The site considered here, on a bacterial DUF302 domain-containing protein, posed the problem of gripping a surface with few large side chains to hold. It was mostly helical and rich in alanine, with a glycine-rich stretch beside it and lysine, arginine and glutamate around its margins. A binder had to cover the small apolar groups closely while accommodating the charges nearby. Every gain, loss and unchanged result described below, like every structure, was computed rather than measured.

The target sequence was: MTSYAIKAEVKTSFVQAVAATKAALATEGFGILTEIDVQATMKAKLGKDMLPYVILGACNPPHAFNVISAEPDIGLMLPCNVIVYERPDAAVVVAAINPEVAMQPAGNDELRPAAAIVRQRLERVVRAVEGTGVRKGQNG

The starting design, a minibinder of 74 residues, was: NEERFSKEELEIIVRVIFAAVEERAEEEGEDDEDFSEIAIEAVRNVFEQFDFDEENADEFMELFYEVLEERRRQ

Predicted starting complex, target first:
């Protein structure tokens, strides 16, 4: 257990990456429950400029139902956040929370199988978005 | 209905759908008939997620079927 983030750089624009991420999440059964435009929020609340940054609250309802049933407090770690942002070097990043890391503080072994499944789904999401602008890899 | 997708964005959405479905179908050992069913289901999920206007929906479906048909010939 090393990183809380499943992430990739993508070759598309920020707007294209957001659209691709939402579509990839939909293919894996995630709906978007919340969308936080951090750039707009910081401009509105603080008058500060920043590069594009969005937080997407993605929910897979069967997964959420199962983990909340097993551990009601796990809602503190939900929904699964996926972010898209632009770096100063113009690279665009897509990153999803690793649910195996996010749910570890609960110390509840009942959550491990569900977290592993969702991690695999989110891994596929990030890989699919990464692939939209890059050549197919020879090695995984 | 604030979001409007350019043709380039729709092409990316379609490509990412097929990339994600291909990965899932390969993992599960699905054949071409099963692939088409999975892809169509994914499109339904995408339509539930996005609030496409009529023009975007038409463009999306045209692109989706072009890619689907091209894949079925391979």
């Amino acid at each position: 257990m090393t990183s809380y983030a499943i992430k990739a750089e993508v070759k598309t624009s920020f707007v294209q990456a957001v659209a691709a991420t939402k579509a990839a999440l939909a293919t894996e059964g995630f709906g978007i429950l919340t969308e936080i435009d951090v750039q707009a929020t910081m401009k509105a609340k603080l008058g500060k400029d920043m590069l594009p940054y969005v937080i997407l609250g993605a929910c897979n309802p069967p997964h959420a139902f199962n983990v909340i049933s097993a551990e009601p407090d796990i809602g503190l770690m939900l929904p699964c956040n996926v972010i898209v942002y632009e770096r100063p070097d113009a690279a665009v990043v897509v990153a999803a929370i690793n649910p195996e890391v996010a749910m570890q503080p609960a110390g509840n072994d009942e959550l491990r199988p569900a977290a592993a499944i969702v991690r695999q789904r989110l891994e596929r999401v990030v890989r699919a978005v990464e692939g939209t602008g890059v050549r197919k890899g020879q090695n995984g | 209905n604030e979001e409007r997708f350019s043709k380039e964005e729709l092409e990316i959405i379609v490509r990412v759908i097929f990339a994600a479905v291909e990965e899932r179908a390969e993992e599960e050992g699905e054949d071409d008939e099963d692939f088409s069913e999975i892809a169509i289901e994914a499109v339904r999920n995408v339509f539930e997620q996005f609030d496409f206007d009529e023009e975007n929906a038409d463009e999306f479906m045209e692109l989706f079927y072009e890619v689907l048909e091209e894949r079925r010939r391979q």

In the starting model, the binder's first helix laid Ile12, Ile13, Val16 and Ile17 across the target surface from Gln16 to Thr27, with Val16 also reaching target Ala128 and Val129. The binder's second helix met target Ala26 and Thr27, and Phe50, in the following loop, rested on target Lys22 and Ala23. Salt bridges joined binder Glu3 to target Lys22 and binder Glu27 to target Arg124. A script chose the edits, all in the binder, and each mutant was built on and compared with the best design so far, called the working design.

The first mutant, Glu3Arg + Phe5Val + Val16Phe, was predicted to be very harmful. It yielded no reliable bound structure, so only the old contacts could suggest why. Arginine put a positive charge where Glu3 had paired with target Lys22, and phenylalanine may have crowded the spot that Val16 occupied between the target's helices. Binder Phe5, in a loop, had made no consistent contact.

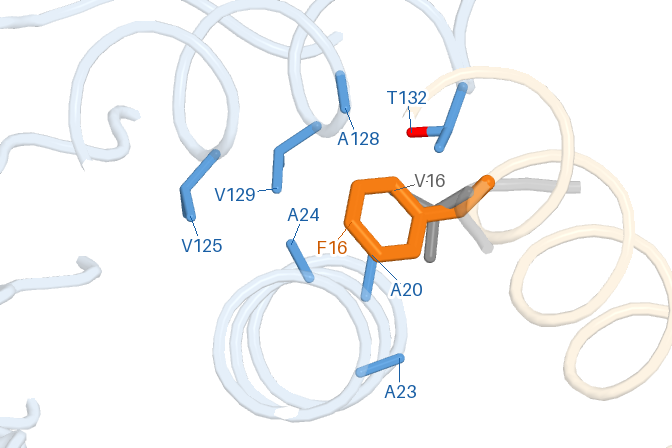
Val16Phe is shown near target Ala20, Ala23, Ala128 and Val129, with the old side chain in gray, the new one in orange and target residues in blue. These views use one predicted model apiece and draw its polar contacts as dashes; the text counts only contacts that most of the models share.

For Val16Ala + Arg24Tyr + Val46Leu, the predicted effect was strongly negative, and the binder could not be placed with certainty. Alanine shortened a central apolar side chain. The other edits altered marginal contacts, those of binder Arg24 with target Thr27 and Arg124 and of binder Val46 with target Ala23 and Ala26. Their separate contributions were unresolved.

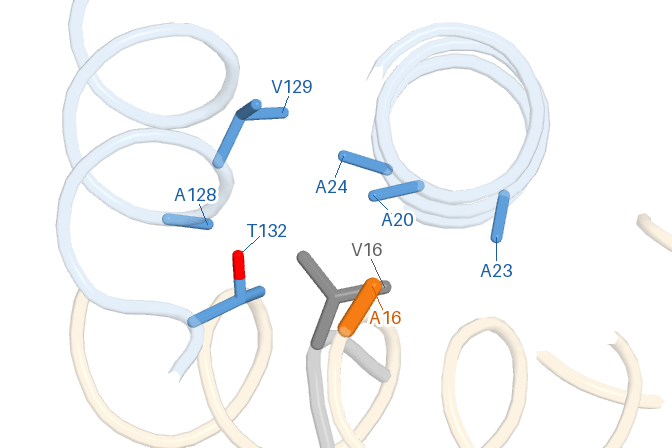
Val16Ala is shown beside target Ala20, Ala23, Ala128 and Val129.

Glu8Asp + Glu9Ala + Phe50Val was predicted to be harmful, again without a dependable model of the complex. The two first-helix glutamates had only grazed the target around Gln16. Phe50 had made a fuller contact, and a short, branched valine may have been unable to reach target Lys22 and Ala23.

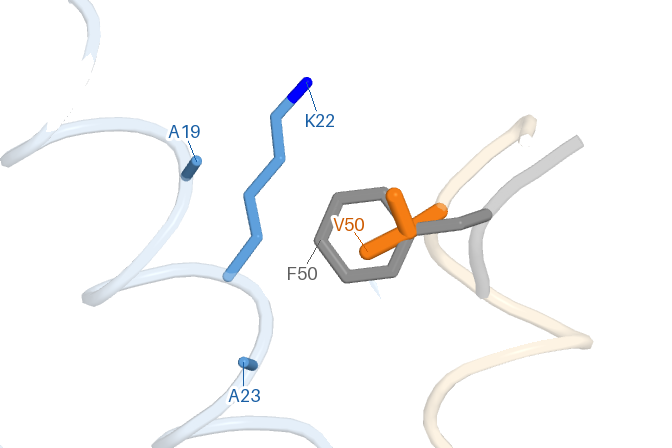
Phe50Val is shown with target Ala19, Lys22 and Ala23.

The predicted effect of Glu27Tyr + Phe50Trp was negative, and the binding mode was left uncertain. Tyrosine removed the charge that had paired with target Arg124, while tryptophan demanded more room beside target Lys22 and Ala23. Either could have been costly.

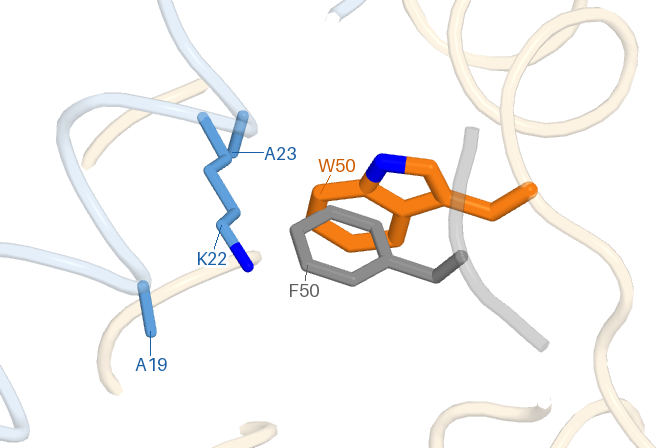
Phe50Trp is shown against target Ala19, Lys22 and Ala23.

Arg24Ile + Phe50Tyr was predicted to be harmless, with no clear gain. Binder Ile24 lay against target Glu28 and Arg124, while Tyr50 kept the phenylalanine's contacts and hydrogen-bonded to the backbone of target Ala19. Binder Glu23 also formed a salt bridge with target Arg127. These added interactions brought no evident advantage, and the mutant was not retained.

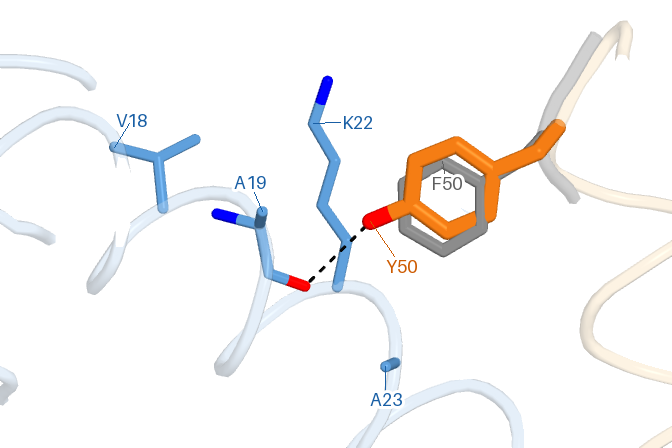
Phe50Tyr is shown alongside target Val18, Ala19, Lys22 and Ala23.

With Phe5Leu + Phe50Leu, the predicted effect was neutral. Binder position 5 still had no lasting partner. Leu50 kept target Ala23 but lost Lys22, and binder Gln49 gained target Phe30 and Gly31. An aromatic ring at position 50 thus seemed dispensable, although the starting design remained the working design.

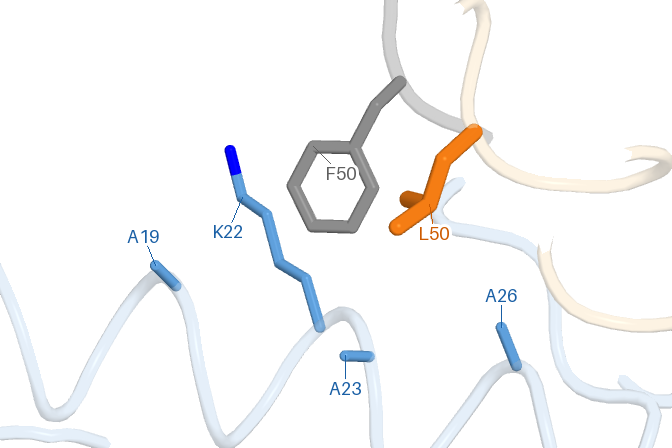
Phe50Leu is shown near target Ala19, Lys22, Ala23 and Ala26.

Glu8Asp + Glu27Asp + Gln49Phe was predicted to be helpful and became the working design. In the second helix, Phe49 gave up the glutamine's hydrogen bond to the backbone of target Lys22 but spread over target Ala26, Gly29, Phe30 and Gly31. Glycines leave the backbone exposed, which can suit a flat ring. Binder Asp27 paired with both target Arg124 and Arg127, whereas Asp8 made no regular contact. The broader packing and extra salt bridge were both plausible sources of the gain.

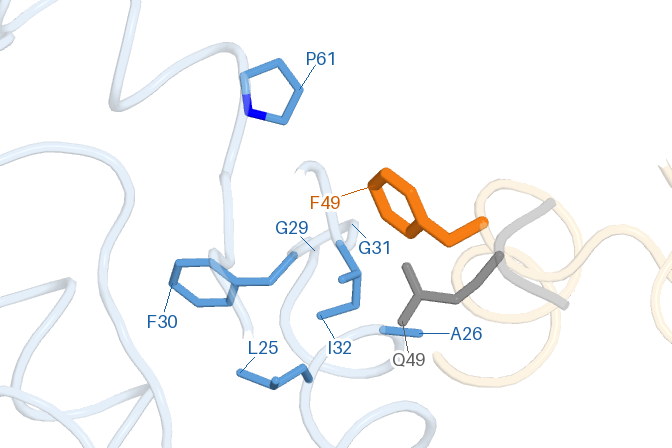
Gln49Phe is shown with target Ala26, Gly29, Phe30 and Gly31.

Ile12Asn + Ile13Trp + Phe50Ile had a negative predicted effect. Where binder Ile12 had rested on target Gln16 and Ala20, asparagine only brushed Ala19 and Ala20. Trp13 extended from target Ala23 to Ala26, but Ile50 kept just a faint contact with Ala26. Binder Val16 also lost target Ala128 and Val129 while gaining Ala24, suggesting that the first helix had shifted, perhaps to make room for tryptophan.

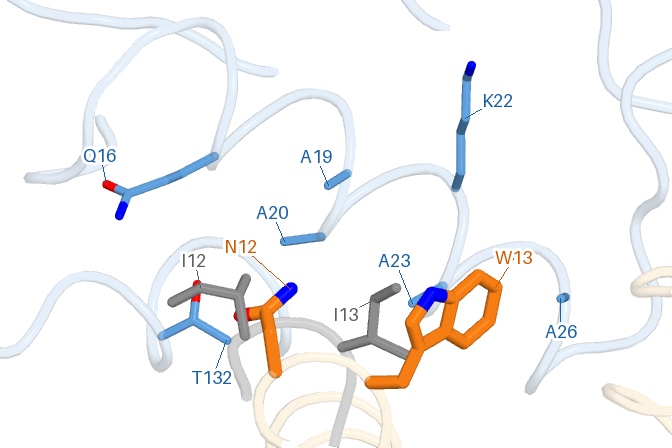
Ile13Trp and Ile12Asn are shown among target Gln16, Ala19, Ala20, Ala23 and Ala26.

The single edit Glu23Leu was predicted to be helpful, and it was carried forward. In the first helix, the glutamate had lain against target Arg124 and Arg127 and formed a salt bridge with the latter. Leucine surrendered that bridge, stayed against both arginines and added target Ala128. Arginine has a hydrocarbon stem beneath its charged tip, and covering these stems and the alanine was apparently worth more than the ion pair.

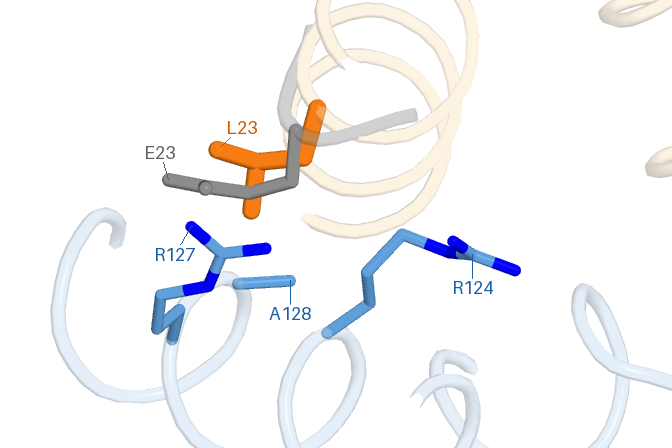
Glu23Leu is shown beside target Arg124, Arg127 and Ala128.

Glu9Phe + Ile13Val + Val46Tyr was predicted to be severely harmful. Binder Phe9 reached target Ala19, Val13 kept target Ala23, and Tyr46 added Ala23 to the valine's contact with target Ala26. Binder Phe50, however, lost Ala23. The tyrosine may have displaced it, though the contacts alone hardly explained so large a decline.

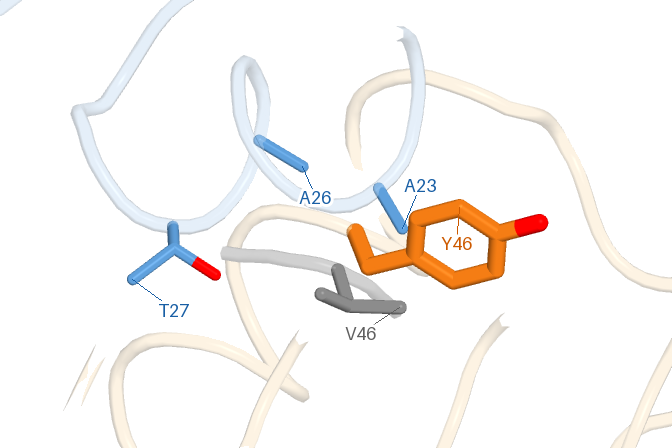
Val46Tyr is shown near target Ala23, Ala26 and Thr27.

For Ile12Ala + Phe50Leu, the predicted effect was strongly positive, making this the new working design. Binder Ala12 kept target Gln16 but released Ala20, and Leu50 kept target Lys22 and Ala23 but released Ala26. Binder Asp8 now met target Gln16, and binder Glu9 met target Val15 and Ala19, although several contacts farther along the helix disappeared, including the bridge from Asp27 to target Arg127. Smaller side chains may have let the binder settle differently. Phe50Leu had appeared in a neutral mutant on another background, but neither edit was tested alone.

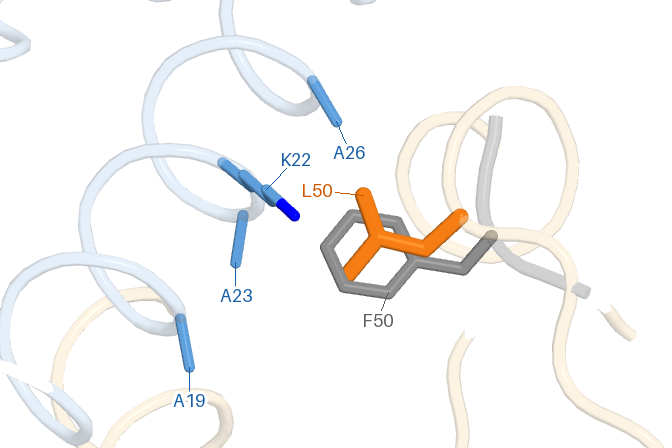
Phe50Leu is shown with target Ala19, Lys22, Ala23 and Ala26.

Leu50Tyr was predicted to be very harmful. Tyrosine preserved the contacts with target Lys22 and Ala23 and again hydrogen-bonded to the backbone of target Ala19. Yet binder Glu3 lost its salt bridge to Lys22, along with its unfavorable proximity to target Glu35, and binder Phe5 lost the contact it by then had with Ala19. Since tyrosine had been tolerated in an earlier mutant, the cost probably depended on the new arrangement, in which it may have pushed aside the binder's N-terminal loop.

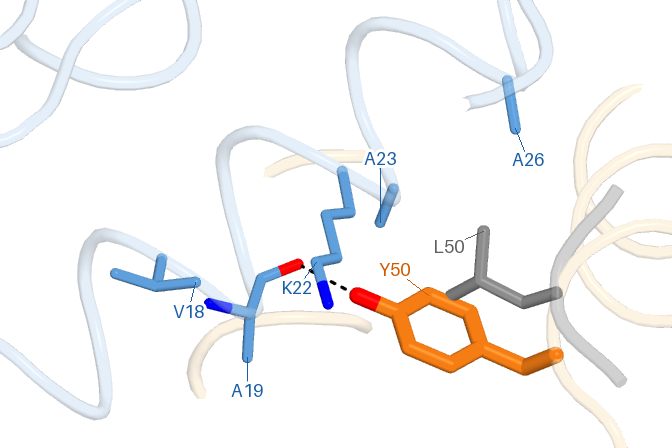
Leu50Tyr is shown against target Val18, Ala19, Lys22, Ala23 and Ala26.

A large negative effect was predicted for Glu9Asp + Leu23Gln + Arg24Ala, which gave no trustworthy bound structure. Aspartate shortened the side chain lying on target Val15 and Ala19, and glutamine put a polar group where leucine had covered target Arg127 and Ala128. Alanine removed an arginine that now hydrogen-bonded to the backbone of target Thr27 and paired with target Glu28. Any of these changes could have contributed.

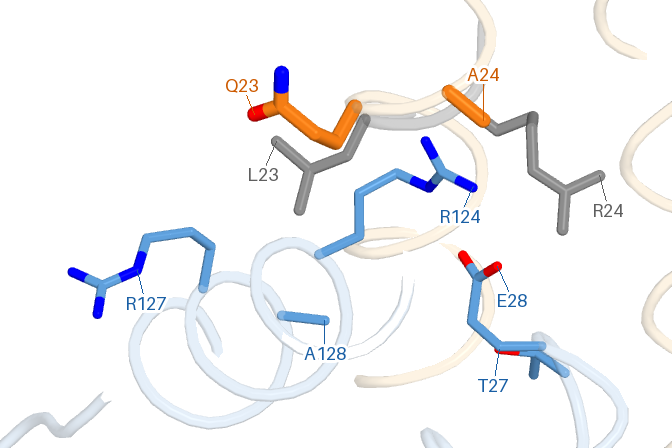
Leu23Gln and Arg24Ala are shown near target Thr27, Glu28, Arg124, Arg127 and Ala128.

Val16Ala on its own was predicted to be harmless, and the valine was kept. It had touched target Ala20, Ala23, Ala24, Ala128, Val129 and Thr132, of which alanine retained only Ala20. Binder Arg15 gained target Thr132, and binder Arg24 was no longer close to the like charge of target Arg124, which may have compensated. The result also cautioned against blaming Val16Ala for the earlier triple mutant's decline.

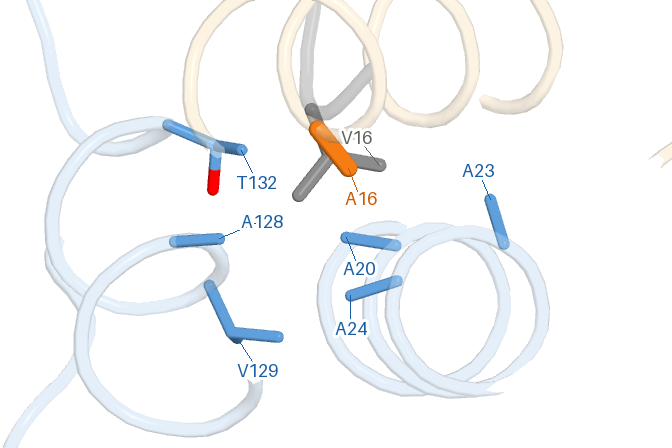
Val16Ala is shown among target Ala20, Ala23, Ala24, Ala128, Val129 and Thr132.

Phe49Glu had no appreciable predicted effect and was not adopted. Glutamate kept target Ala26 and Gly31 but lost Gly29 and Phe30, while binder Val46 gained target Ala23. The ring was therefore not essential in this background, possibly because the glutamate's methylene groups covered enough of the same surface.

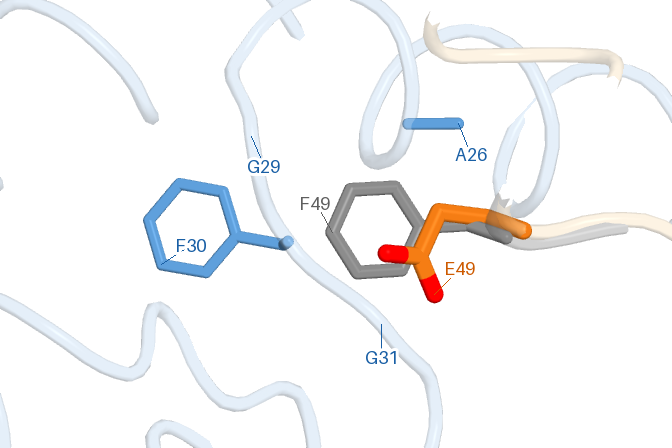
Phe49Glu is shown beside target Ala26, Gly29, Phe30 and Gly31.

The pair Arg24Met + Phe49Glu was predicted to be harmful. Glu49 behaved as before. Binder Met24 lay against target Thr27, Glu28 and Arg124 but could not reproduce the arginine's hydrogen bond or salt bridge, and binder Glu3 lost its pairing with target Lys22. As Phe49Glu alone had been neutral, the cost appeared to come from the methionine or from the combination.

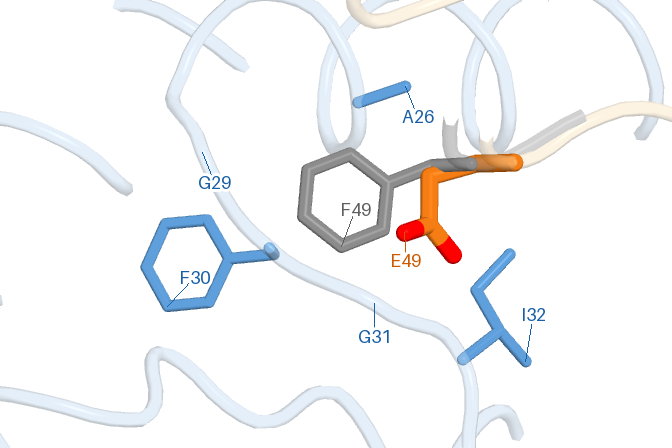
Phe49Glu is shown with target Ala26, Gly29, Phe30, Gly31 and Ile32.

Ala19Asn + Arg24Met was predicted to be harmless, leaving the working design unchanged. Met24 made the same exchange of polar bonds for packing. Binder Asn19 kept the alanine's contact with target Ala128, added Gly131 and hydrogen-bonded to the backbone of both. These bonds may have offset the loss of arginine, or methionine may have cost little while Phe49 was present.

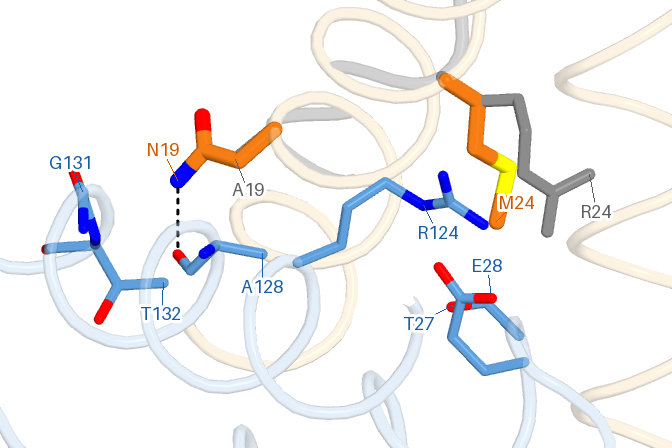
Arg24Met and Ala19Asn are shown near target Thr27, Glu28, Arg124, Ala128 and Gly131.

The best design overall carried Glu8Asp + Ile12Ala + Glu23Leu + Glu27Asp + Gln49Phe + Phe50Leu. It was predicted to be far better than the start, with a well-defined modelled interface.

Its sequence was: NEERFSKDELEAIVRVIFAAVELRAEDEGEDDEDFSEIAIEAVRNVFEFLDFDEENADEFMELFYEVLEERRRQ

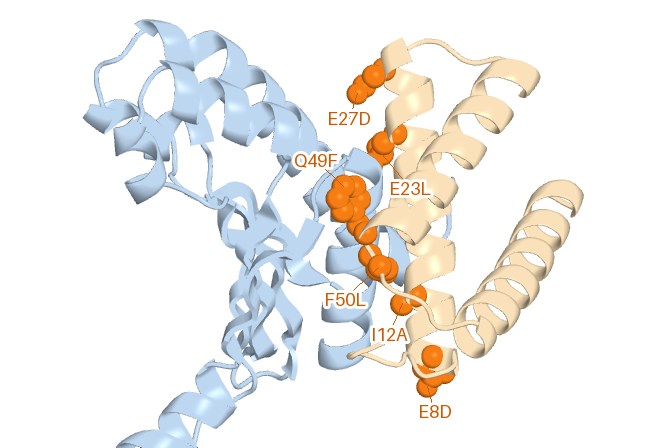
The final complex is shown with the target in pale blue, the binder in pale orange and the side chains that differ from the start as orange spheres.

Taken together, the predictions favored modest apolar side chains over the target's alanine-rich face. Binder Ile13 and Val16 lay at the center, although alanine was tolerated at 16, and the combination of a small residue at 12 with leucine at 50 gave the largest gain. The clearest single preference was for leucine over glutamate at binder position 23, against target Arg127 and Ala128. Phenylalanine at 49 covered the stretch from target Gly29 to Gly31 but was replaceable. Around this core, the favored design paired binder Glu3, Arg24 and Asp27 with target Lys22, Glu28 and Arg124, respectively, and mutants that removed the charges at 3 or 27 fared poorly, though always alongside other edits. The predictions argued against tyrosine at 50 in the final arrangement and, less directly, against large aromatic residues at 13, 16 and 46, where added bulk seemed likely to disturb the fit of neighboring side chains.